Designing a nanobody against the flagellar protein FlgN

The target is FlgN, a flagellar protein from Gammaproteobacteria. Its site is mostly helical, with nonpolar side chains lying among charged and polar ones. Nothing here has been assayed: every structure and every effect on binding is a model's prediction.

Target sequence: MTALIDLLQSQLERLQAIHQLQESEVKALEQRDAPALERITTEKTELLSALETTDKTLAEHPERAHLEESPDLITLREKIAELLTQVQAQNEANGQLVRLTLGRIQNLKQQLQTVHGDNATTYDQKGNTRSGLSGKGIKA

Starting nanobody: QLQLVESGGGLVQAGGSMRLSCAASGSIILAVIGWHRQAPGKQRELVAAILGGGTNYDDSVKGRFTISRDNTKNTVYLQMNSLKVEDTAVYYCARSGLTSEKPDYWGQGTQVTVSS

A model of the two together, with the target as the first chain:
């Protein structure tokens, strides 16, 4: 069983890696470097999947109550929250750039996430008005 | 396993305000937390969601509902103002991952009843 502090440290490092990829993404957009953009998107997707898997481990962790109690864990959680806010802001900025340059790629991704799971056109059955949330743009 | 516990529901007159709380027993920092509602005879619908500093709302509640997070209490709130009879529903707190839109954890729900 992996300790809570190690799980949180790995999440912070993954968000830092995403942030660095976002910086490279800006340059790739400016240079219209489609191969670099494709590679960066793949790497970001892998990091997001790892973030999600580890967050599920945190949610089920036997010692999860300590996340609210230990000063070291609270500090690390605050660092993660701050970096997530920065990543979200940069994702919005880069998404606007990508959408203008590559058409509707980011918009389609937001639409898919708005309607559920695997495909935007397949989750209209889950009681969603406009598929629940226009907030699908929250996800990276 | 992570538990989500809603509180704050009850009876309120139309035009009134109410705040719902969703307390989590585990990490929700990198998860999408959403408030869903289910009115009688209707399908469950997402009304608001929060991830980090970003928020989003269903059009029917924009300007009236505010979702917020207190990370020190591991709690998400839904402030509901200018309530209407059509806001009457059971309200559920739910958690989704970053890449999956389908919630993997649900609370038990809290009833909100808006009387005219």
């Amino acid at each position: 069983m992996t300790a809570l502090i190690d799980l949180l440290q790995s999440q912070l490092e993954r968000l830092q890696a995403i942030h660095q990829l976002q910086e490279s993404e800006v340059k790739a957009l400016e240079q219209r470097d489609a191969p670099a953009l494709e590679r960066i998107t793949t790497e970001k997707t892998e990091l997001l999947s790892a973030l999600e898997t580890t967050d599920k481990t945190l949610a089920e962790h036997p010692e999860r109550a300590h996340l609210e109690e230990s000063p070291d864990l609270i500090t690390l959680r605050e660092k993660i929250a701050e970096l997530l806010t920065q990543v979200q802001a940069q994702n919005e900025a880069n998404g606007q750039l990508v959408r203008l340059t590559l058409g509707r790629i980011q918009n389609l991704k937001q639409q898919l996430q708005t309607v559920h799971g695997d495909n935007a056109t397949t989750y209209d059955q889950k009681g969603n008005t406009r598929s629940g949330l226009s907030g699908k743009g929250i996800k990276a | 396993q992570l538990q989500l516990v809603e509180s704050g529901g009850g009876l309120v007159q139309a035009g009134g305000s109410m705040r719902l709380s969703c307390a989590a027993s585990g990490s929700i920092i990198l998860a999408v937390i959403g408030w869903h509602r289910q009115a009688p005879g209707k399908q469950r619908e997402l009304v608001a969601a929060i991830l980090g500093g970003g928020t989003n709302y269903d059009d029917s509640v924009k300007g009236r509902f505010t979702i917020s997070r207190d990370n020190t209490k591991n709690t998400v709130y839904l402030q509901m103002n200018s309530l209407k009879v059509e806001d009457t529903a059971v309200y559920y707190c739910a958690r989704s991952g970053l890449t999956s839109e389908k919630p993997d954890y649900w609370g038990q729900g809290t009833q909100v009843t808006v009387s005219s």

Numbering runs sequentially along each chain, not by an antibody scheme. In the starting design, our first baseline, CDR1 residue S27 hydrogen-bonds to target D55, while L30 rests against target Q11, D55, I80 and L84. CDR2 meets target L84 and Q88, and CDR3 forms salt bridges with target D55 and K56.

The first variant combines L51→Y and D58→Y in CDR2, and seems to hurt predicted binding greatly. Binder L51 originally lies against target L84 and hydrogen-bonds through its backbone to Q88, while binder D58 has no steady partner. With both tyrosines, the nanobody cannot be placed reliably.

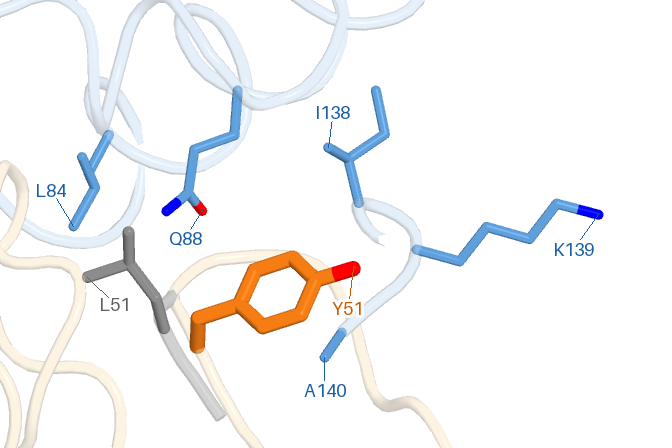
L51→Y near target L84 and Q88, with the old side chain gray, the new one orange and target residues blue. The close-ups each come from a single predicted structure, whose polar contacts are dashed; the discussion ignores those that don't recur across predictions.

Comparing L51→Y alone with the baseline, the predicted advantage goes to the baseline by far. Again no reliable pose emerges, so this substitution suffices to do the damage. The ring is probably too bulky beside target L84.

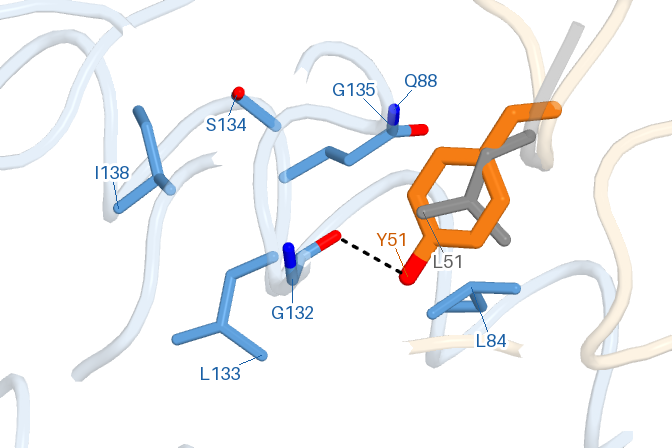
L51→Y near target L84, Q88 and I138.

Looking at E101→G in CDR3, the predicted binding verdict is favorable. The glutamate's contacts with target Q113 and Y123 give way to a shifted pose in which glycine only grazes target L108 and Q111. These contacts do not explain the gain. This variant becomes the baseline.

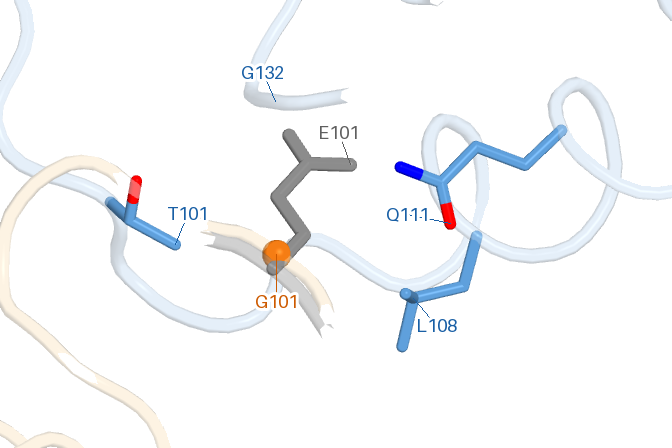
E101→G near target L108 and Q111, with the old binder laid onto the new pose.

Pairing S27→F in CDR1 with G101→E seems to help predicted binding greatly. Where serine only brushes target D55, L58 and L67, phenylalanine nestles against L8, L58, R77 and I80. The pose shifts, bringing binder I29 against target I80 and binder L30 against target L15, while the restored E101 makes only glancing contacts. This new baseline differs from the start only by F27 and far outranks it, so that gain belongs to the ring, which probably fills a largely nonpolar pocket.

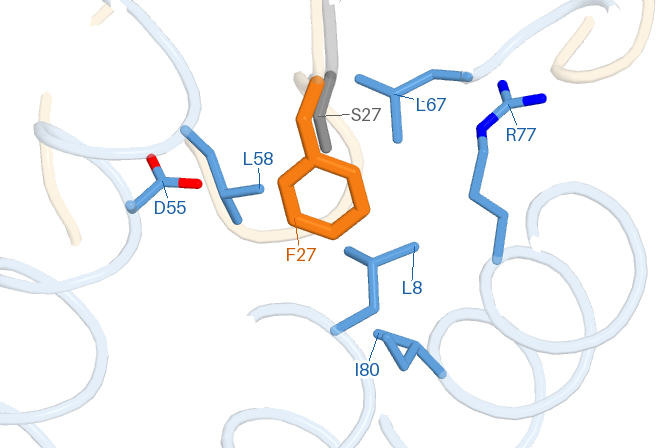
S27→F among target L8, L58, R77 and I80.

Between G54→L in CDR2 and the baseline, predicted binding is about tied. Glycine skims target Q88 and L102, whereas leucine leans on Q88 in a shifted pose. The added contact brings no evident benefit, and G54 stays.

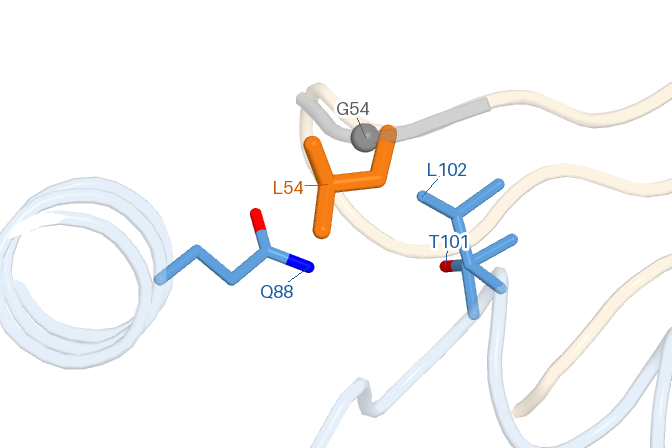
G54→L beside target Q88 and L102.

For A49→L in CDR2 with E101→Q, the predicted verdict is strongly unfavorable. Alanine sits against target I105, but leucine merely grazes G135, and binder Q101 has no steady partner. As the pose moves, binder S100 loses its hydrogen bonds to target E52. Crowding at position 49 is plausible, but neither substitution is isolated.

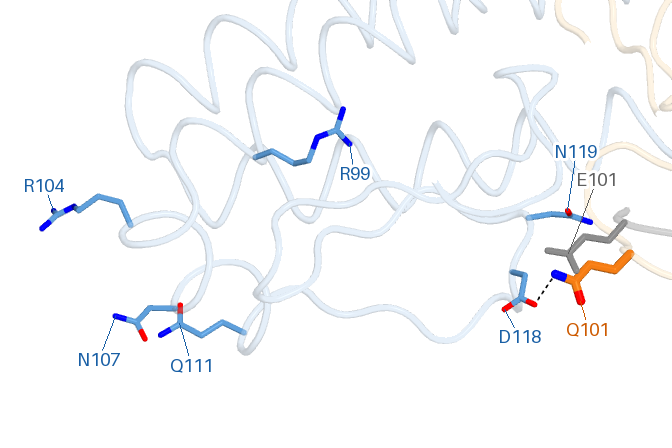
E101→Q near target R104, N107 and Q111.

The substitution L51→Q seems hardly to matter for predicted binding. Glutamine keeps the backbone hydrogen bond to target Q88 but gives up packing against L84 and L100. In the shifted pose, binder L98 gains contact with target D55, and binder S100 loses its bonds to target E52. A flexible side chain apparently fits where tyrosine does not. The baseline keeps leucine.

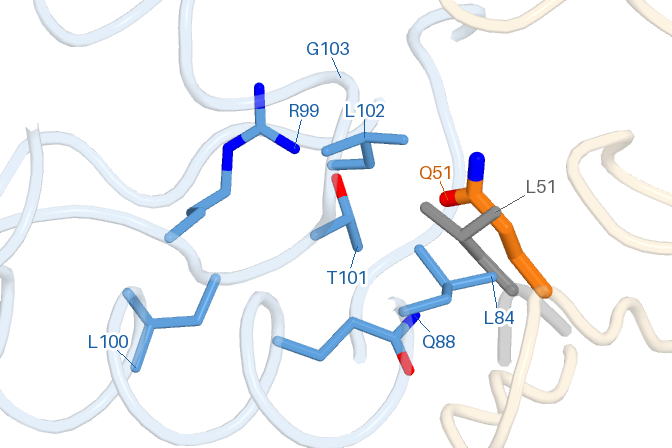
L51→Q near target L84, Q88 and L100.

Setting E101→F against the baseline, the predicted advantage lies with the baseline. Glutamate lightly touches target R104, N107, L108 and Q111; after a shift in pose, phenylalanine just brushes L108. The ring seems to find no pocket here.

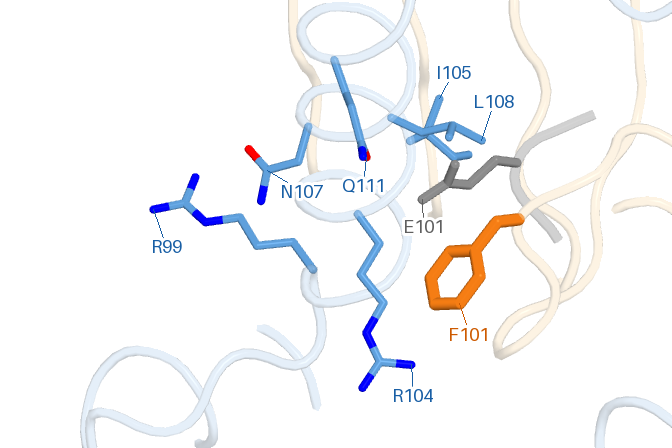
E101→F near target R104, L108 and Q111.

Looking at F27→S with L98→I in CDR3, the modelled verdict is strongly unfavorable. Serine hydrogen-bonds to target D55 and still meets L58, but loses L8, R77 and I80. Isoleucine keeps target L51 and gains L48, while giving up L100 and a backbone bond to R104. Removing the ring probably costs much, though position 98 may contribute.

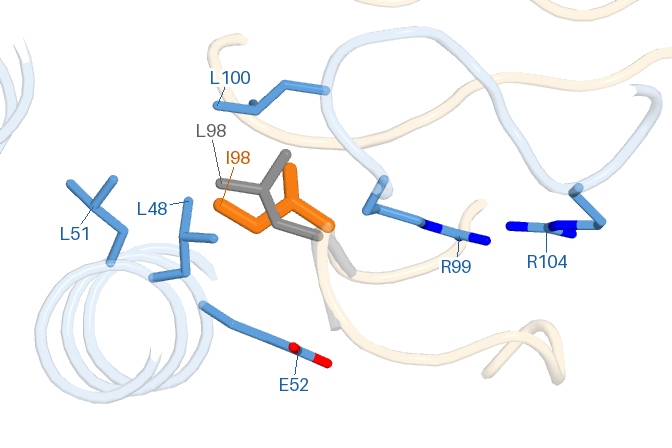
L98→I among target L48, L51, L100 and R104.

Combining I50→R in CDR2 with D104→P in CDR3 seems to hurt predicted binding badly. The original residues only skim target L102 and K56, respectively, yet the variant has no dependable pose. Either the new charge or proline's constrained backbone might disturb the loops.

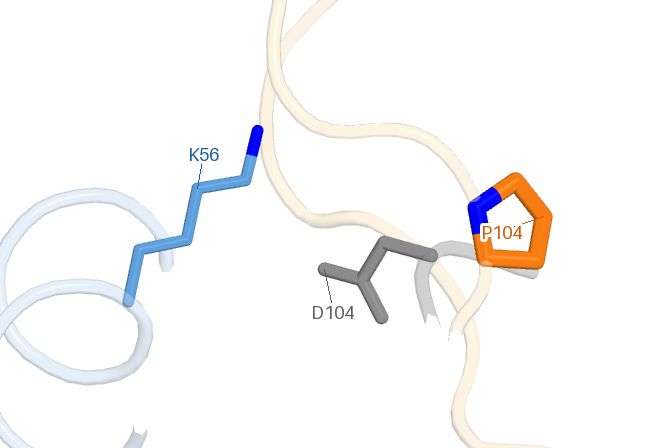
D104→P near target K56, with the variant laid onto the earlier design's pose.

With L98→W versus the baseline, the baseline has the predicted advantage. Tryptophan retains target L51 and L100, adds L48 and L84, and moves its backbone bond from R104 to E52. But the pose shifts, separating binder L30 from target L15 and binder T99 from target L48. The larger ring seems to gain contacts at other residues' expense.

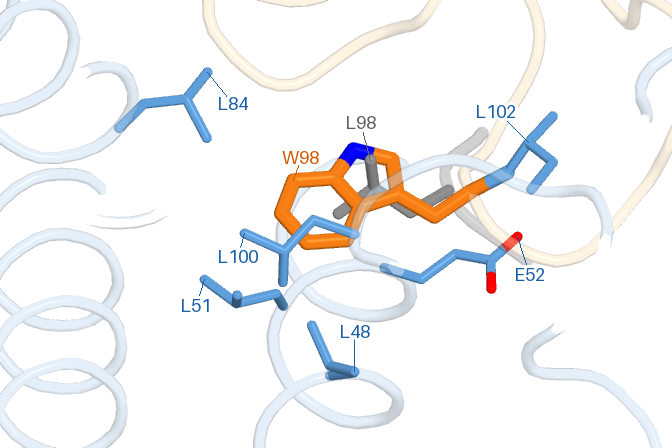
L98→W among target L48, L51, L84 and L100, with the old binder laid onto the new pose.

For L30→N in CDR1 with S100→D in CDR3, the computed verdict is strongly unfavorable. In the baseline, leucine sits among target Q11, L15, I80 and L84, and serine hydrogen-bonds to target E52 and R104. The variant cannot be placed with confidence. Burying a polar amide, or putting an acid beside target E52, could each be responsible.

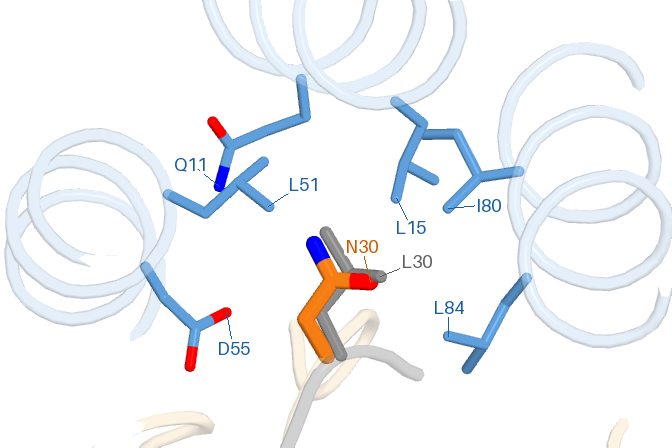
L30→N near target Q11, L15, I80 and L84, with the variant laid onto the earlier design's pose.

In CDR2, T55→L seems to make little difference to predicted binding. Threonine only grazes target L102, and leucine finds no lasting contact in the shifted pose, suggesting a peripheral position. The baseline is unchanged.

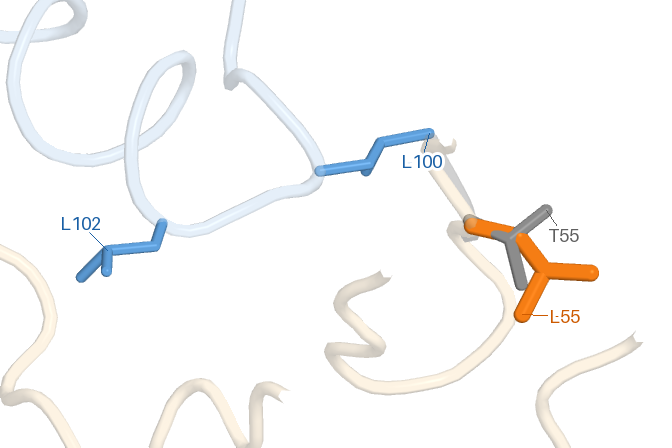
T55→L near target L100 and L102.

Comparing F27→S plus G54→I with the baseline, the prediction heavily favors the baseline. Isoleucine rests on target Q88, but serine replaces the ring's packing with faint contacts. Binder L30 also loses target L15, and binder L51 loses target L84. Since leucine is tolerated at position 54, the missing ring is the likelier cause.

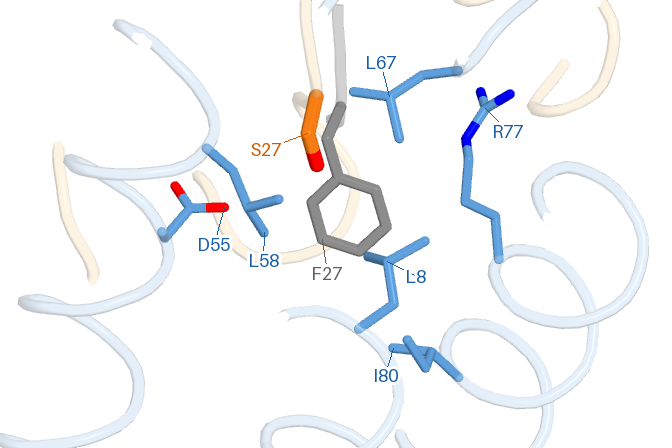
F27→S among target L8, D55, L58, R77 and I80.

Looking at L30→F with S100→L, the predicted verdict is strongly unfavorable, and no trustworthy pose remains. Phenylalanine may overfill the space between target L15, I80 and L84, while leucine lacks the hydroxyl that bonds to target E52. The two effects cannot be separated.

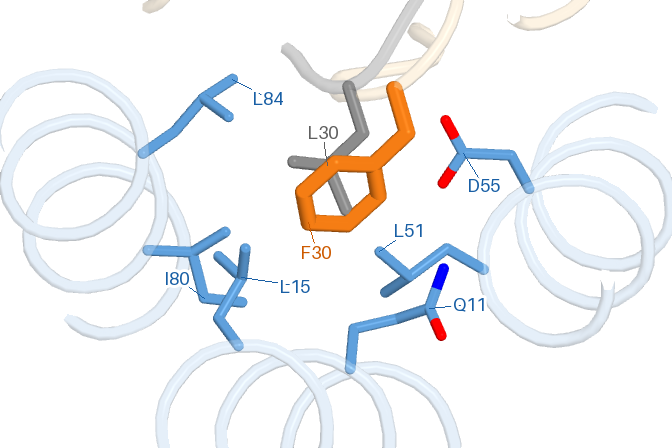
L30→F near target L15, I80 and L84, with the variant laid onto the earlier design's pose.

The substitution G54→R seems to hurt predicted binding greatly. Unlike glycine, arginine presses against target Q88 and E92 and forms a salt bridge with E92. The pose shifts and binder S100 loses its bonds to target E52, but L51→Q loses those without penalty, so the contacts do not fully explain the result.

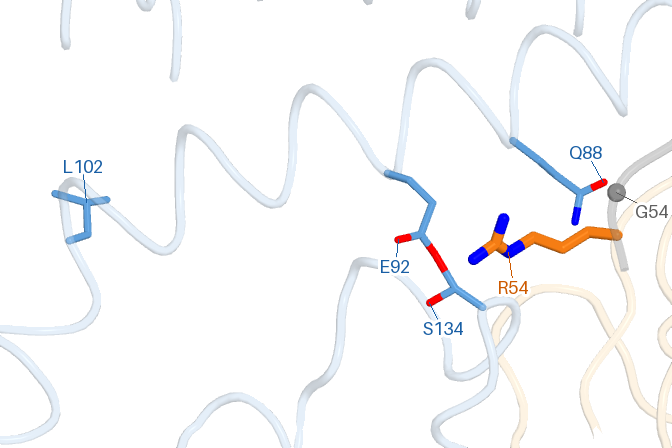
G54→R near target Q88, E92 and L102.

The best design overall is the starting nanobody with S27→F alone, predicted to bind far better than the start and with a confidently modelled interface.

Final sequence: QLQLVESGGGLVQAGGSMRLSCAASGFIILAVIGWHRQAPGKQRELVAAILGGGTNYDDSVKGRFTISRDNTKNTVYLQMNSLKVEDTAVYYCARSGLTSEKPDYWGQGTQVTVSS

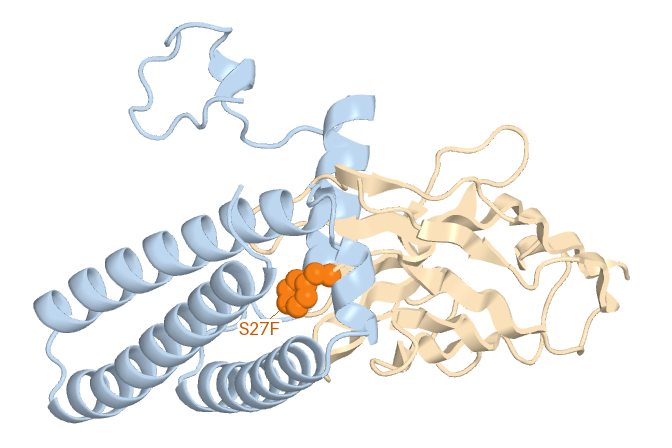
The final complex, with the target pale blue, the binder pale orange and the S27→F side chain as orange spheres.

Against FlgN, the predictions favor a nonpolar CDR1: phenylalanine at binder position 27 against target L8, L58, R77 and I80, supported by binder I29 and L30. They prefer leucine to tryptophan at binder position 98, and accept leucine or glutamine at 51. Around this core, the modelled interface pairs binder R95 with target D55, and the hydroxyls of binder T99 and S100 with target E52, though no variant tests these side chains singly.

Binder positions 54 and 55 tolerate leucine without gain. Glycine at 101 is favored alongside S27 but is untested with F27. The predictions argue against serine at 27, arginine at 54, and the aromatic side chains tried at 51, 98 and 101. Added bulk appears to pay only where the target has a pocket to receive it.